Point mutations in a minibinder against a DUF4326 domain-containing protein

Target, a DUF4326 domain-containing protein from unclassified Caudoviricetes (possibly a single domain of it): MVTKVVNMHKDRHFDIDITRNGMYGNPFILGKDGDRVNVINKFRDWIKGISCQEVEPIRRRSIVESLPSMKDKVLGCVCAPNPCHGDVYVDFIEGVEEIIC

Starting minibinder, 73 residues: LSPRLRALVRDLFELYKRHGEEPSPKQIFLVLQAEYRRRFPAEAAGLSAAEEARIVRQMADLFLEFERADRAQ

This is the structural model for those sequences.
């Protein structure tokens, strides 16, 4: 099995809601906090612990500690096939990227 | 609530207080649910969604009690 992102409006079967309705939402809002690339990069750096450390630090910590349990799960978003923070989760979970702190 | 679940709520409350973060009721529920599943995965796996939500709701209510008690001091 492999960790993957699906659009929950197109696929009823997902294990984890990664929208802002749940624990794993991107705190950086498209348009308000930048364009799509910018909010995804802000999310990536936030999870890595290298920027925006004052933004929801307890939720960030809990997310980081939960990453091993998300392995091989289907992550439900509303963005696919457009890029989103779910792609960042996959990168960290599958070991493509490392968390610094 | 059992002693272990009360300890979880206390730990999280102290972390929020130390960081100066004031979470919304929704954030409290979500973080408690995630921490419950992480700390007690076998227990959580044995529960239906409704049973888990009830336990997490009880923990969230206790969190609010800690906030109220803290403000009274």
């Amino acid at each position: 099995m492999v960790t993957k992102v699906v659009n929950m409006h197109k696929d009823r079967h997902f294990d984890i809601d990664i929208t802002r309705n749940g624990m794993y939402g991107n705190p950086f809002i498209l348009g308000k906090d930048g364009d799509r690339v910018n909010v995804i990069n802000k999310f990536r750096d936030w999870i890595k612990g290298i920027s925006c450390q004052e933004v929801e630090p307890i939720r960030r910590r809990s997310i980081v500690e939960s990453l091993p349990s998300m392995k091989d799960k289907v992550l439900g978003c509303v963005c696919a096939p457009n890029p989103c923070h779910g792609d960042v989760y996959v990168d960290f979970i599958e070991g493509v990227e490392e968390i610094i702190c | 609530l059992s002693p272990r679940l009360r300890a979880l709520v206390r730990d999280l409350f102290e972390l929020y207080k130390r960081h100066g973060e004031e979470p919304s009721p929704k954030q409290i529920f979500l973080v408690l649910q995630a921490e419950y599943r992480r700390r007690f995965p076998a227990e959580a796996a044995g529960l239906s969604a409704a049973e888990e939500a009830r336990i997490v709701r009880q923990m969230a209510d206790l969190f609010l009690e800690f906030e109220r008690a803290d403000r009274a001091q």

The site on the target comprised a loop running through Arg20, Asn21, Gly22, Met23 and Tyr24, a further loop residue at Glu56, and the helical residues Pro57, Ile58, Arg59, Ser62, Ile63, Glu65 and Ser66. All structures and binding effects here were computed, and experiments would be needed to confirm them.

The starting design could not be placed on the target with confidence. Each mutant was made from the best design so far, the incumbent, and compared with it.

In the L15M mutant, predicted binding was far stronger than in the starting design. The binder now took up a defined position, with Met15 in its first helix resting against target Ile58. Methionine is longer and more flexible than leucine, and may have reached a hydrophobic surface that leucine met poorly. L15M became the incumbent.

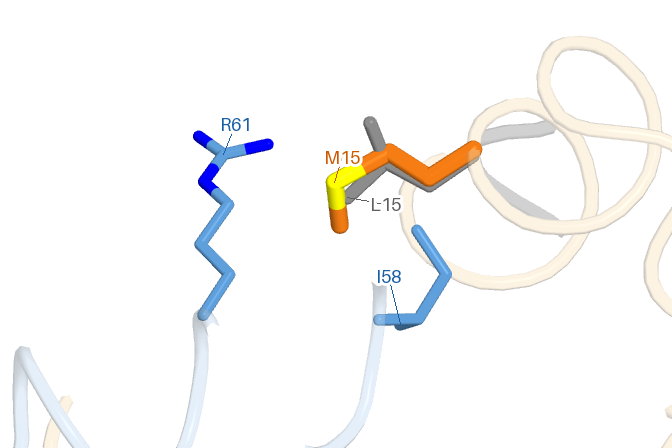
L15M beside target Ile58 and Arg61, with the old side chain in gray, the new one in orange and target residues in blue. In every panel, a dashed line is a polar contact in that particular model; the description keeps to bonds found in a majority of the models.

Y16V was a probable impairment, and a large one. Tyr16, also in the binder's first helix, had lain against target Ile58, whereas the valine mutant had no reliable placement. The small, branched valine probably could not replace the broad surface of the aromatic ring. Tyr16 was kept.

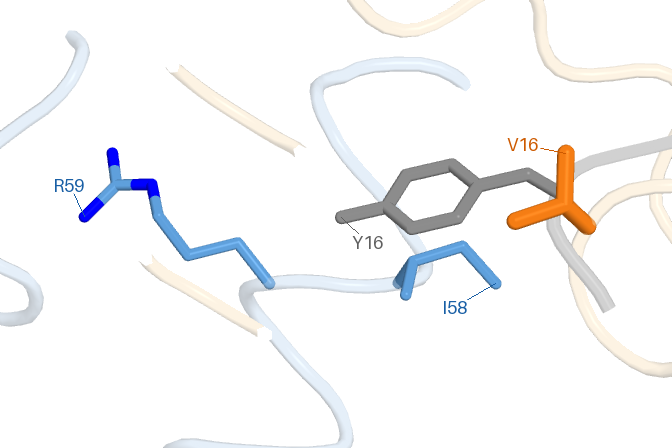
Y16V with target Ile58 and Arg59.

The binder with E35Q was a far weaker predicted hit than the incumbent. In the binder's second helix, Glu35 had hydrogen-bonded to target Ser62 while sitting near the like charge of target Glu65. Glutamine removed that potential repulsion, yet the docking became uncertain. The charged carboxylate may have been the better partner for the serine hydroxyl, enough to outweigh the repulsion. The mutation was dropped.

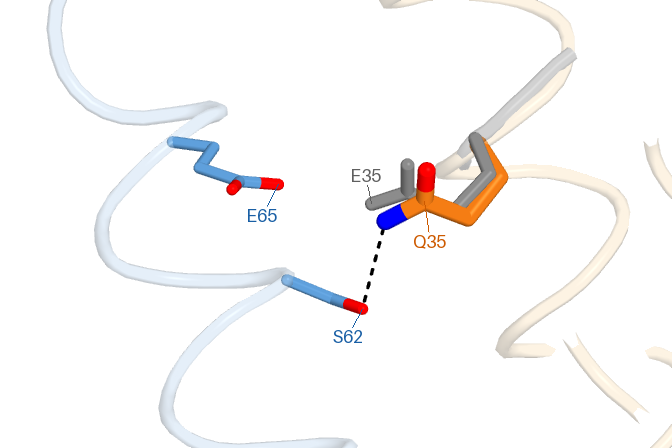
E35Q with target Ser62 and Glu65.

In the L30N mutant, the modelled interaction was greatly weakened. Leu30, in the binder's second helix, had covered Gly22 and Met23 of the target loop; with asparagine, no convincing complex emerged. A polar amide was presumably a poor match for a patch formed by a glycine and a hydrophobic methionine. Leu30 stayed.

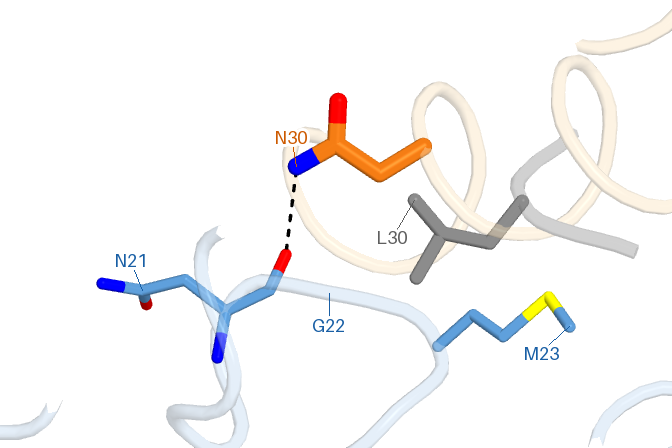
L30N with target Asn21, Gly22 and Met23.

M15I was expected to weaken the complex substantially. Binder Met15 had been in contact with target Ile58, and isoleucine left the binder without a settled position. Since leucine and isoleucine are both hydrophobic, the advantage of methionine seemed to lie in its reach or its unbranched shape. Met15 was retained.

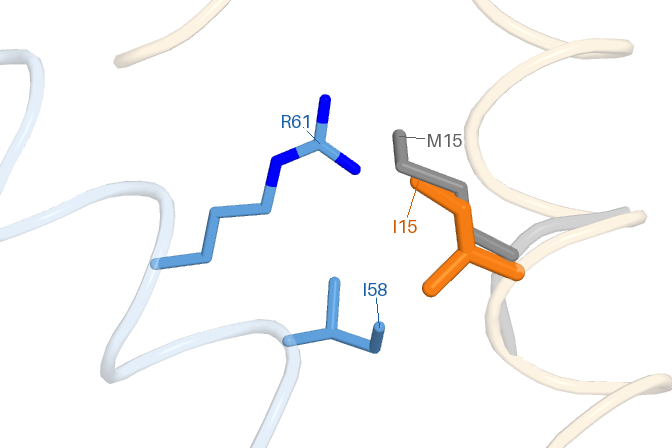
M15I overlaid on the earlier design's pose, with target Ile58 and Arg61.

When Q27N was introduced, the predicted complex was much weaker. Gln27, in the binder's second helix, had formed a hydrogen bond with target Glu56, and the mutant could not be docked reliably. Asparagine carries the same amide on a chain one methylene shorter, so it probably fell short of the carboxylate. The incumbent was unchanged.

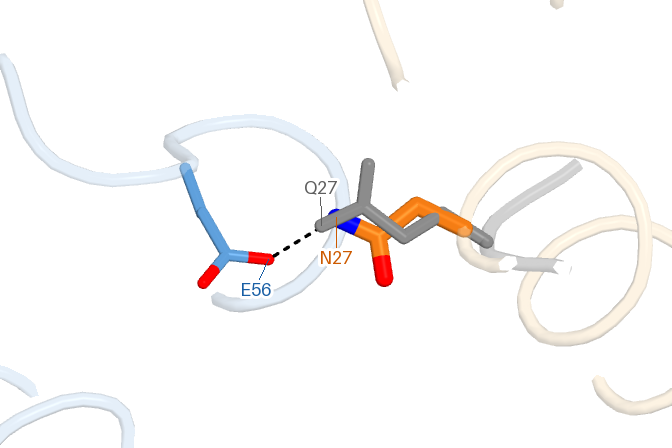
Q27N with target Glu56.

In the Q27E mutant, computed binding was far weaker than in the incumbent, and no dependable arrangement was found. Glutamate matched the length of binder Gln27, but replaced the amide that had bonded to target Glu56 with a negative group likely to repel it. Together, the two substitutions suggested a need for both a hydrogen-bond donor and enough reach. Gln27 stayed.

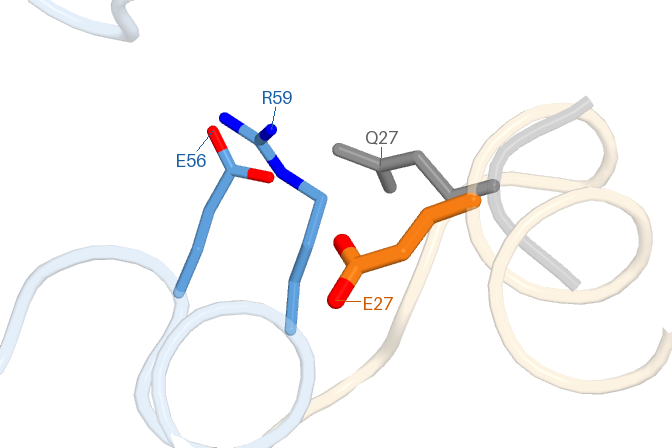
Q27E with target Glu56 and Arg59.

E21Y registered as a probable severe impairment. Glu21, in the binder's loop between the first two helices, had pressed against target Glu56 despite their like charges, and had hydrogen-bonded to the backbone of target Ile58. With tyrosine, the binding mode was unresolved. The bulky ring probably could not reproduce the geometry of that backbone bond, and the mutation was discarded.

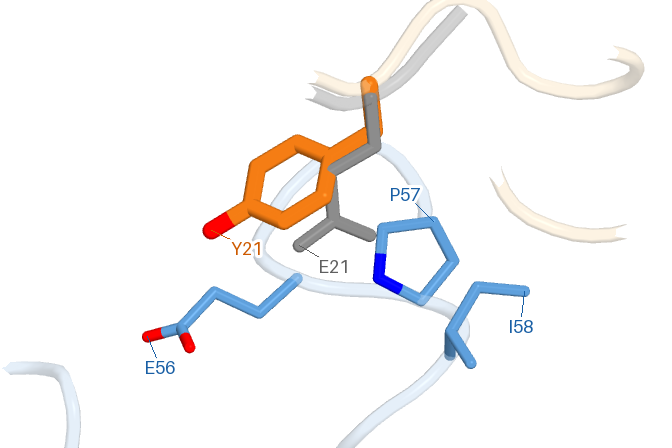
E21Y overlaid on the earlier design's pose, with target Glu56, Pro57 and Ile58.

The binder with H19A was a stronger predicted hit than the incumbent. His19, in the binder's first helix, had touched target Pro57 and Ile58, while Ala19 touched only Ile58. The contacts alone did not explain the gain. Alanine may have eased crowding or stabilized the binder's helix. H19A was carried forward, making L15M+H19A the incumbent.

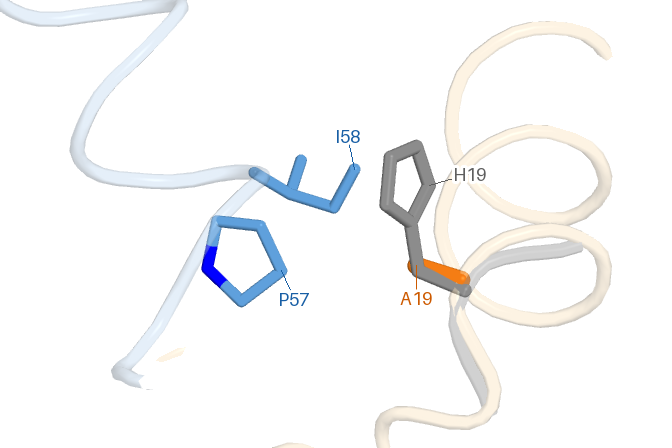
H19A with target Pro57 and Ile58.

In the E21Q mutant, the computed interaction was sharply weakened. Glutamine kept roughly the shape of binder Glu21 and removed its negative charge beside target Glu56, but the binder no longer had a trustworthy placement. Target Ile58 lay near the start of a helix, where exposed backbone NH groups tend to favor negative partners. A carboxylate may therefore have held that backbone better than a neutral amide could. Glu21 was kept.

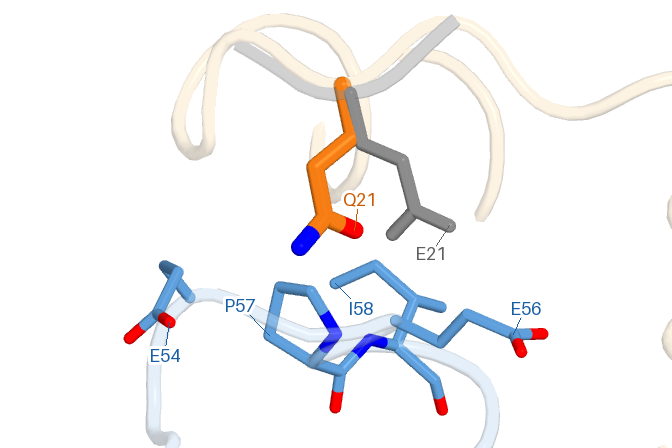
E21Q overlaid on the earlier design's pose, with target Glu54, Glu56, Pro57 and Ile58.

E21M was expected to weaken the complex greatly, and its position on the target was uncertain. Methionine offered length and flexibility for packing, but no good substitute for the bond from binder Glu21 to the backbone of target Ile58. Aromatic, amide and hydrophobic replacements had all fared poorly, which pointed to the carboxylate itself. The incumbent stood.

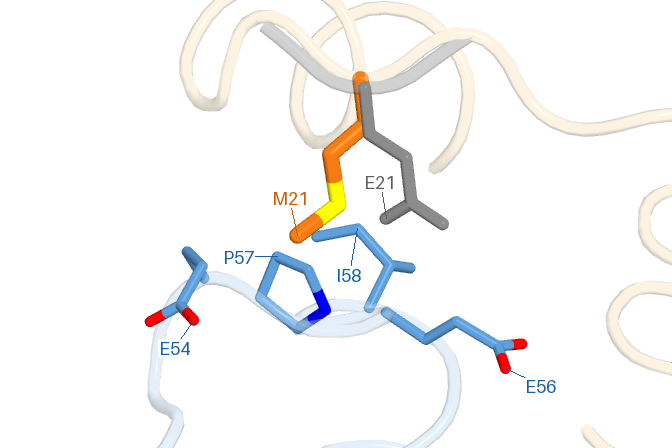
E21M overlaid on the earlier design's pose, with target Glu54, Glu56, Pro57 and Ile58.

When R38E was introduced, the modelled complex was far weaker. Arg38, in the binder's second helix, had lain against target Glu65 and formed a salt bridge with it. The charge-reversed mutant gave no credible docking, plausibly because an attraction had become a repulsion in a region that already held binder Glu35. Arg38 was retained.

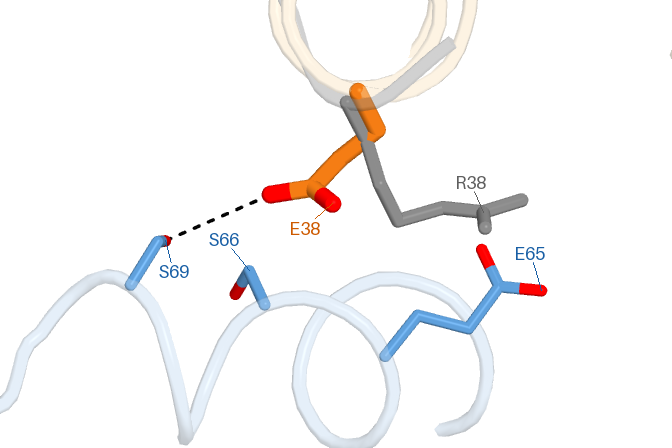
R38E with target Glu65, Ser66 and Ser69.

In the L12R mutant, predicted binding fell far below that of the incumbent. Leu12, in the binder's first helix, had only grazed target Ile58, yet the arginine mutant lacked a defined binding mode. So slight a contact did not explain the loss. Arginine might have disturbed the binder's own packing or been repelled by target Arg61. Leu12 stayed.

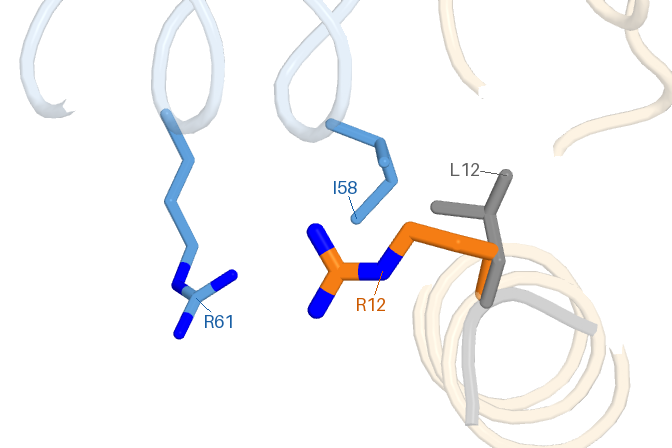
L12R overlaid on the earlier design's pose, with target Ile58 and Arg61.

Q27N, now made on the L15M+H19A background, was again a probable large impairment. Binder Gln27 had still been hydrogen-bonded to target Glu56, and the shorter amide again left the placement in doubt. The apparent need for reach had survived the change at binder position 19, and the mutation was set aside.

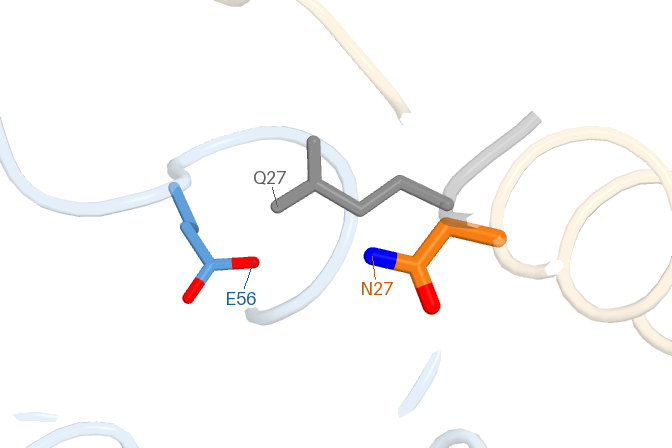
Q27N in close-up with target Glu56.

The binder with the reversion M15L was a much weaker predicted hit than the incumbent. In this incumbent, binder Met15 leaned on target Arg61, whose long side chain offers nonpolar surface as well as charge. The mutant could still be positioned, but its Leu15 only brushed target Ile58 and Arg61. This supported the idea that methionine spanned a gap that the branched side chains could not. Met15 was kept.

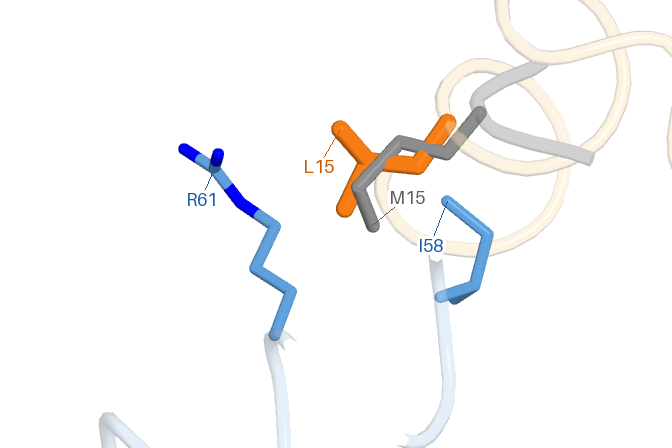
M15L with target Ile58 and Arg61.

In the R38L mutant, the predicted interaction was severely weakened. Binder Leu38 still touched target Glu65 but could not form the arginine's salt bridge. Farther away, binder Ala19 lost its contact with target Ile58, and binder Glu21 lost its bond to that residue's backbone. Taken with R38E, this suggested that the positive charge mattered and helped to seat the binder as a whole. Arg38 stayed.

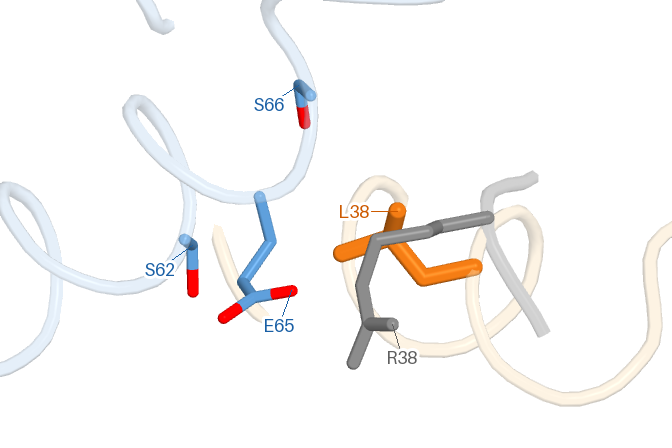
R38L with target Ser62, Glu65 and Ser66.

A34N was expected to strengthen the complex. Ala34, in the binder's second helix, had simply rested on target Met23. Asn34 kept that contact and added hydrogen bonds to target Tyr24, Ser62 and Ser66. An amide can both donate and accept hydrogen bonds, which probably suited this cluster of hydroxyl-bearing residues and let one side chain engage the target's loop and helix together. The incumbent became L15M+H19A+A34N.

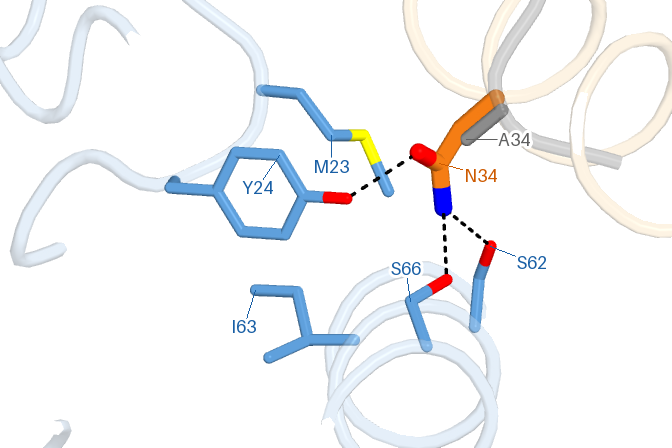
A34N with target Met23, Tyr24, Ser62, Ile63 and Ser66.

When V31Y was introduced, the computed complex was much weaker. Val31, in the binder's second helix, had nestled against target Met23 and Arg59; with tyrosine, no reliable fit was found. The space between the target's loop and helix was probably too tight for a large ring. Val31 was retained.

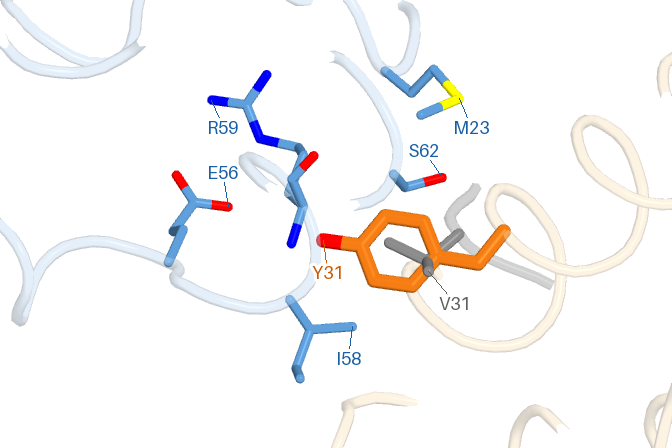
V31Y with target Met23, Glu56, Ile58, Arg59 and Ser62.

In the N34S mutant, modelled binding was far weaker than in the incumbent. Binder Ser34 kept the contact with target Met23 and the hydrogen bond to target Ser62, but lost the bonds to target Tyr24 and Ser66. A new bond from binder Lys26 to the backbone of target Arg20 evidently did not compensate. Like alanine, serine seemed too small to span the polar cluster. Asn34 was kept.

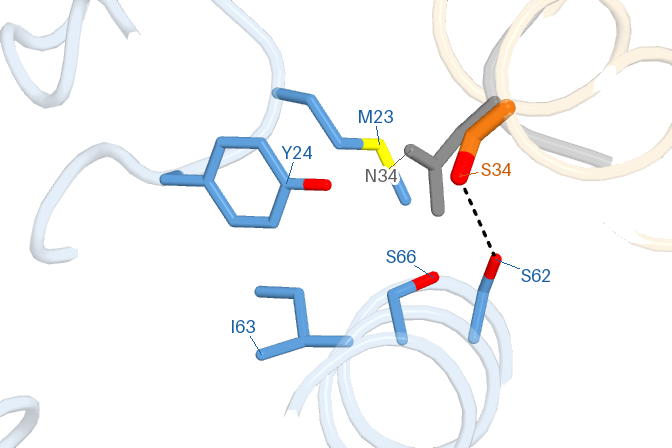
N34S with target Met23, Tyr24, Ser62, Ile63 and Ser66.

The best design overall was L15M+H19A+A34N. It had a confidently modelled interface and was predicted to bind far better than the starting design.

Final sequence: LSPRLRALVRDLFEMYKRAGEEPSPKQIFLVLQNEYRRRFPAEAAGLSAAEEARIVRQMADLFLEFERADRAQ

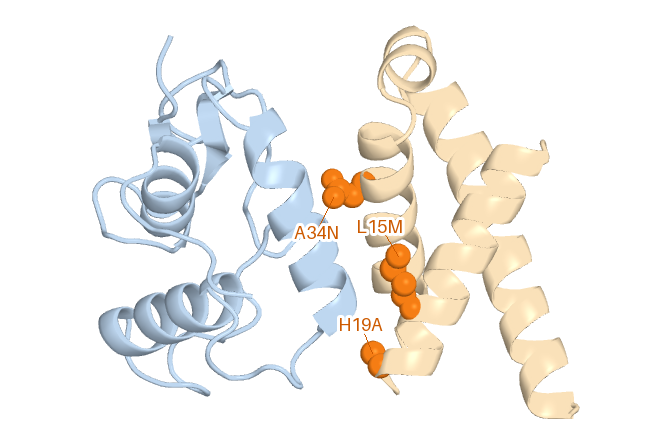
The whole final complex, with the target in pale blue, the binder in pale orange and the side chains that differ from the start as orange spheres.

The predictions favored a binder that gathered around target Ile58 with its first helix and the following loop. On the binder, that meant a long, unbranched methionine at position 15, an aromatic tyrosine at 16, a small alanine in preference to histidine at 19, and a glutamate at 21 to hydrogen-bond to the target backbone.

Along the binder's second helix, they favored a donor of glutamine's length at position 27 for target Glu56, with nonpolar leucine at 30 and compact valine at 31 against target Met23. Asparagine at binder position 34 best served target Tyr24, Ser62 and Ser66. Glutamate at 35 was preferred opposite target Ser62, and positively charged arginine at 38 opposite target Glu65.

The predictions disfavored branched replacements at binder positions 15 and 16, arginine at 12, a shorter or acidic side chain at 27, a polar amide at 30, a bulky ring at 31, a smaller residue at 34 and loss of the positive charge at 38. They also disfavored neutralizing binder Glu21 or Glu35. Each sat near a negative charge on the target, but each also made a hydrogen bond that appeared to be worth more than the repulsion cost.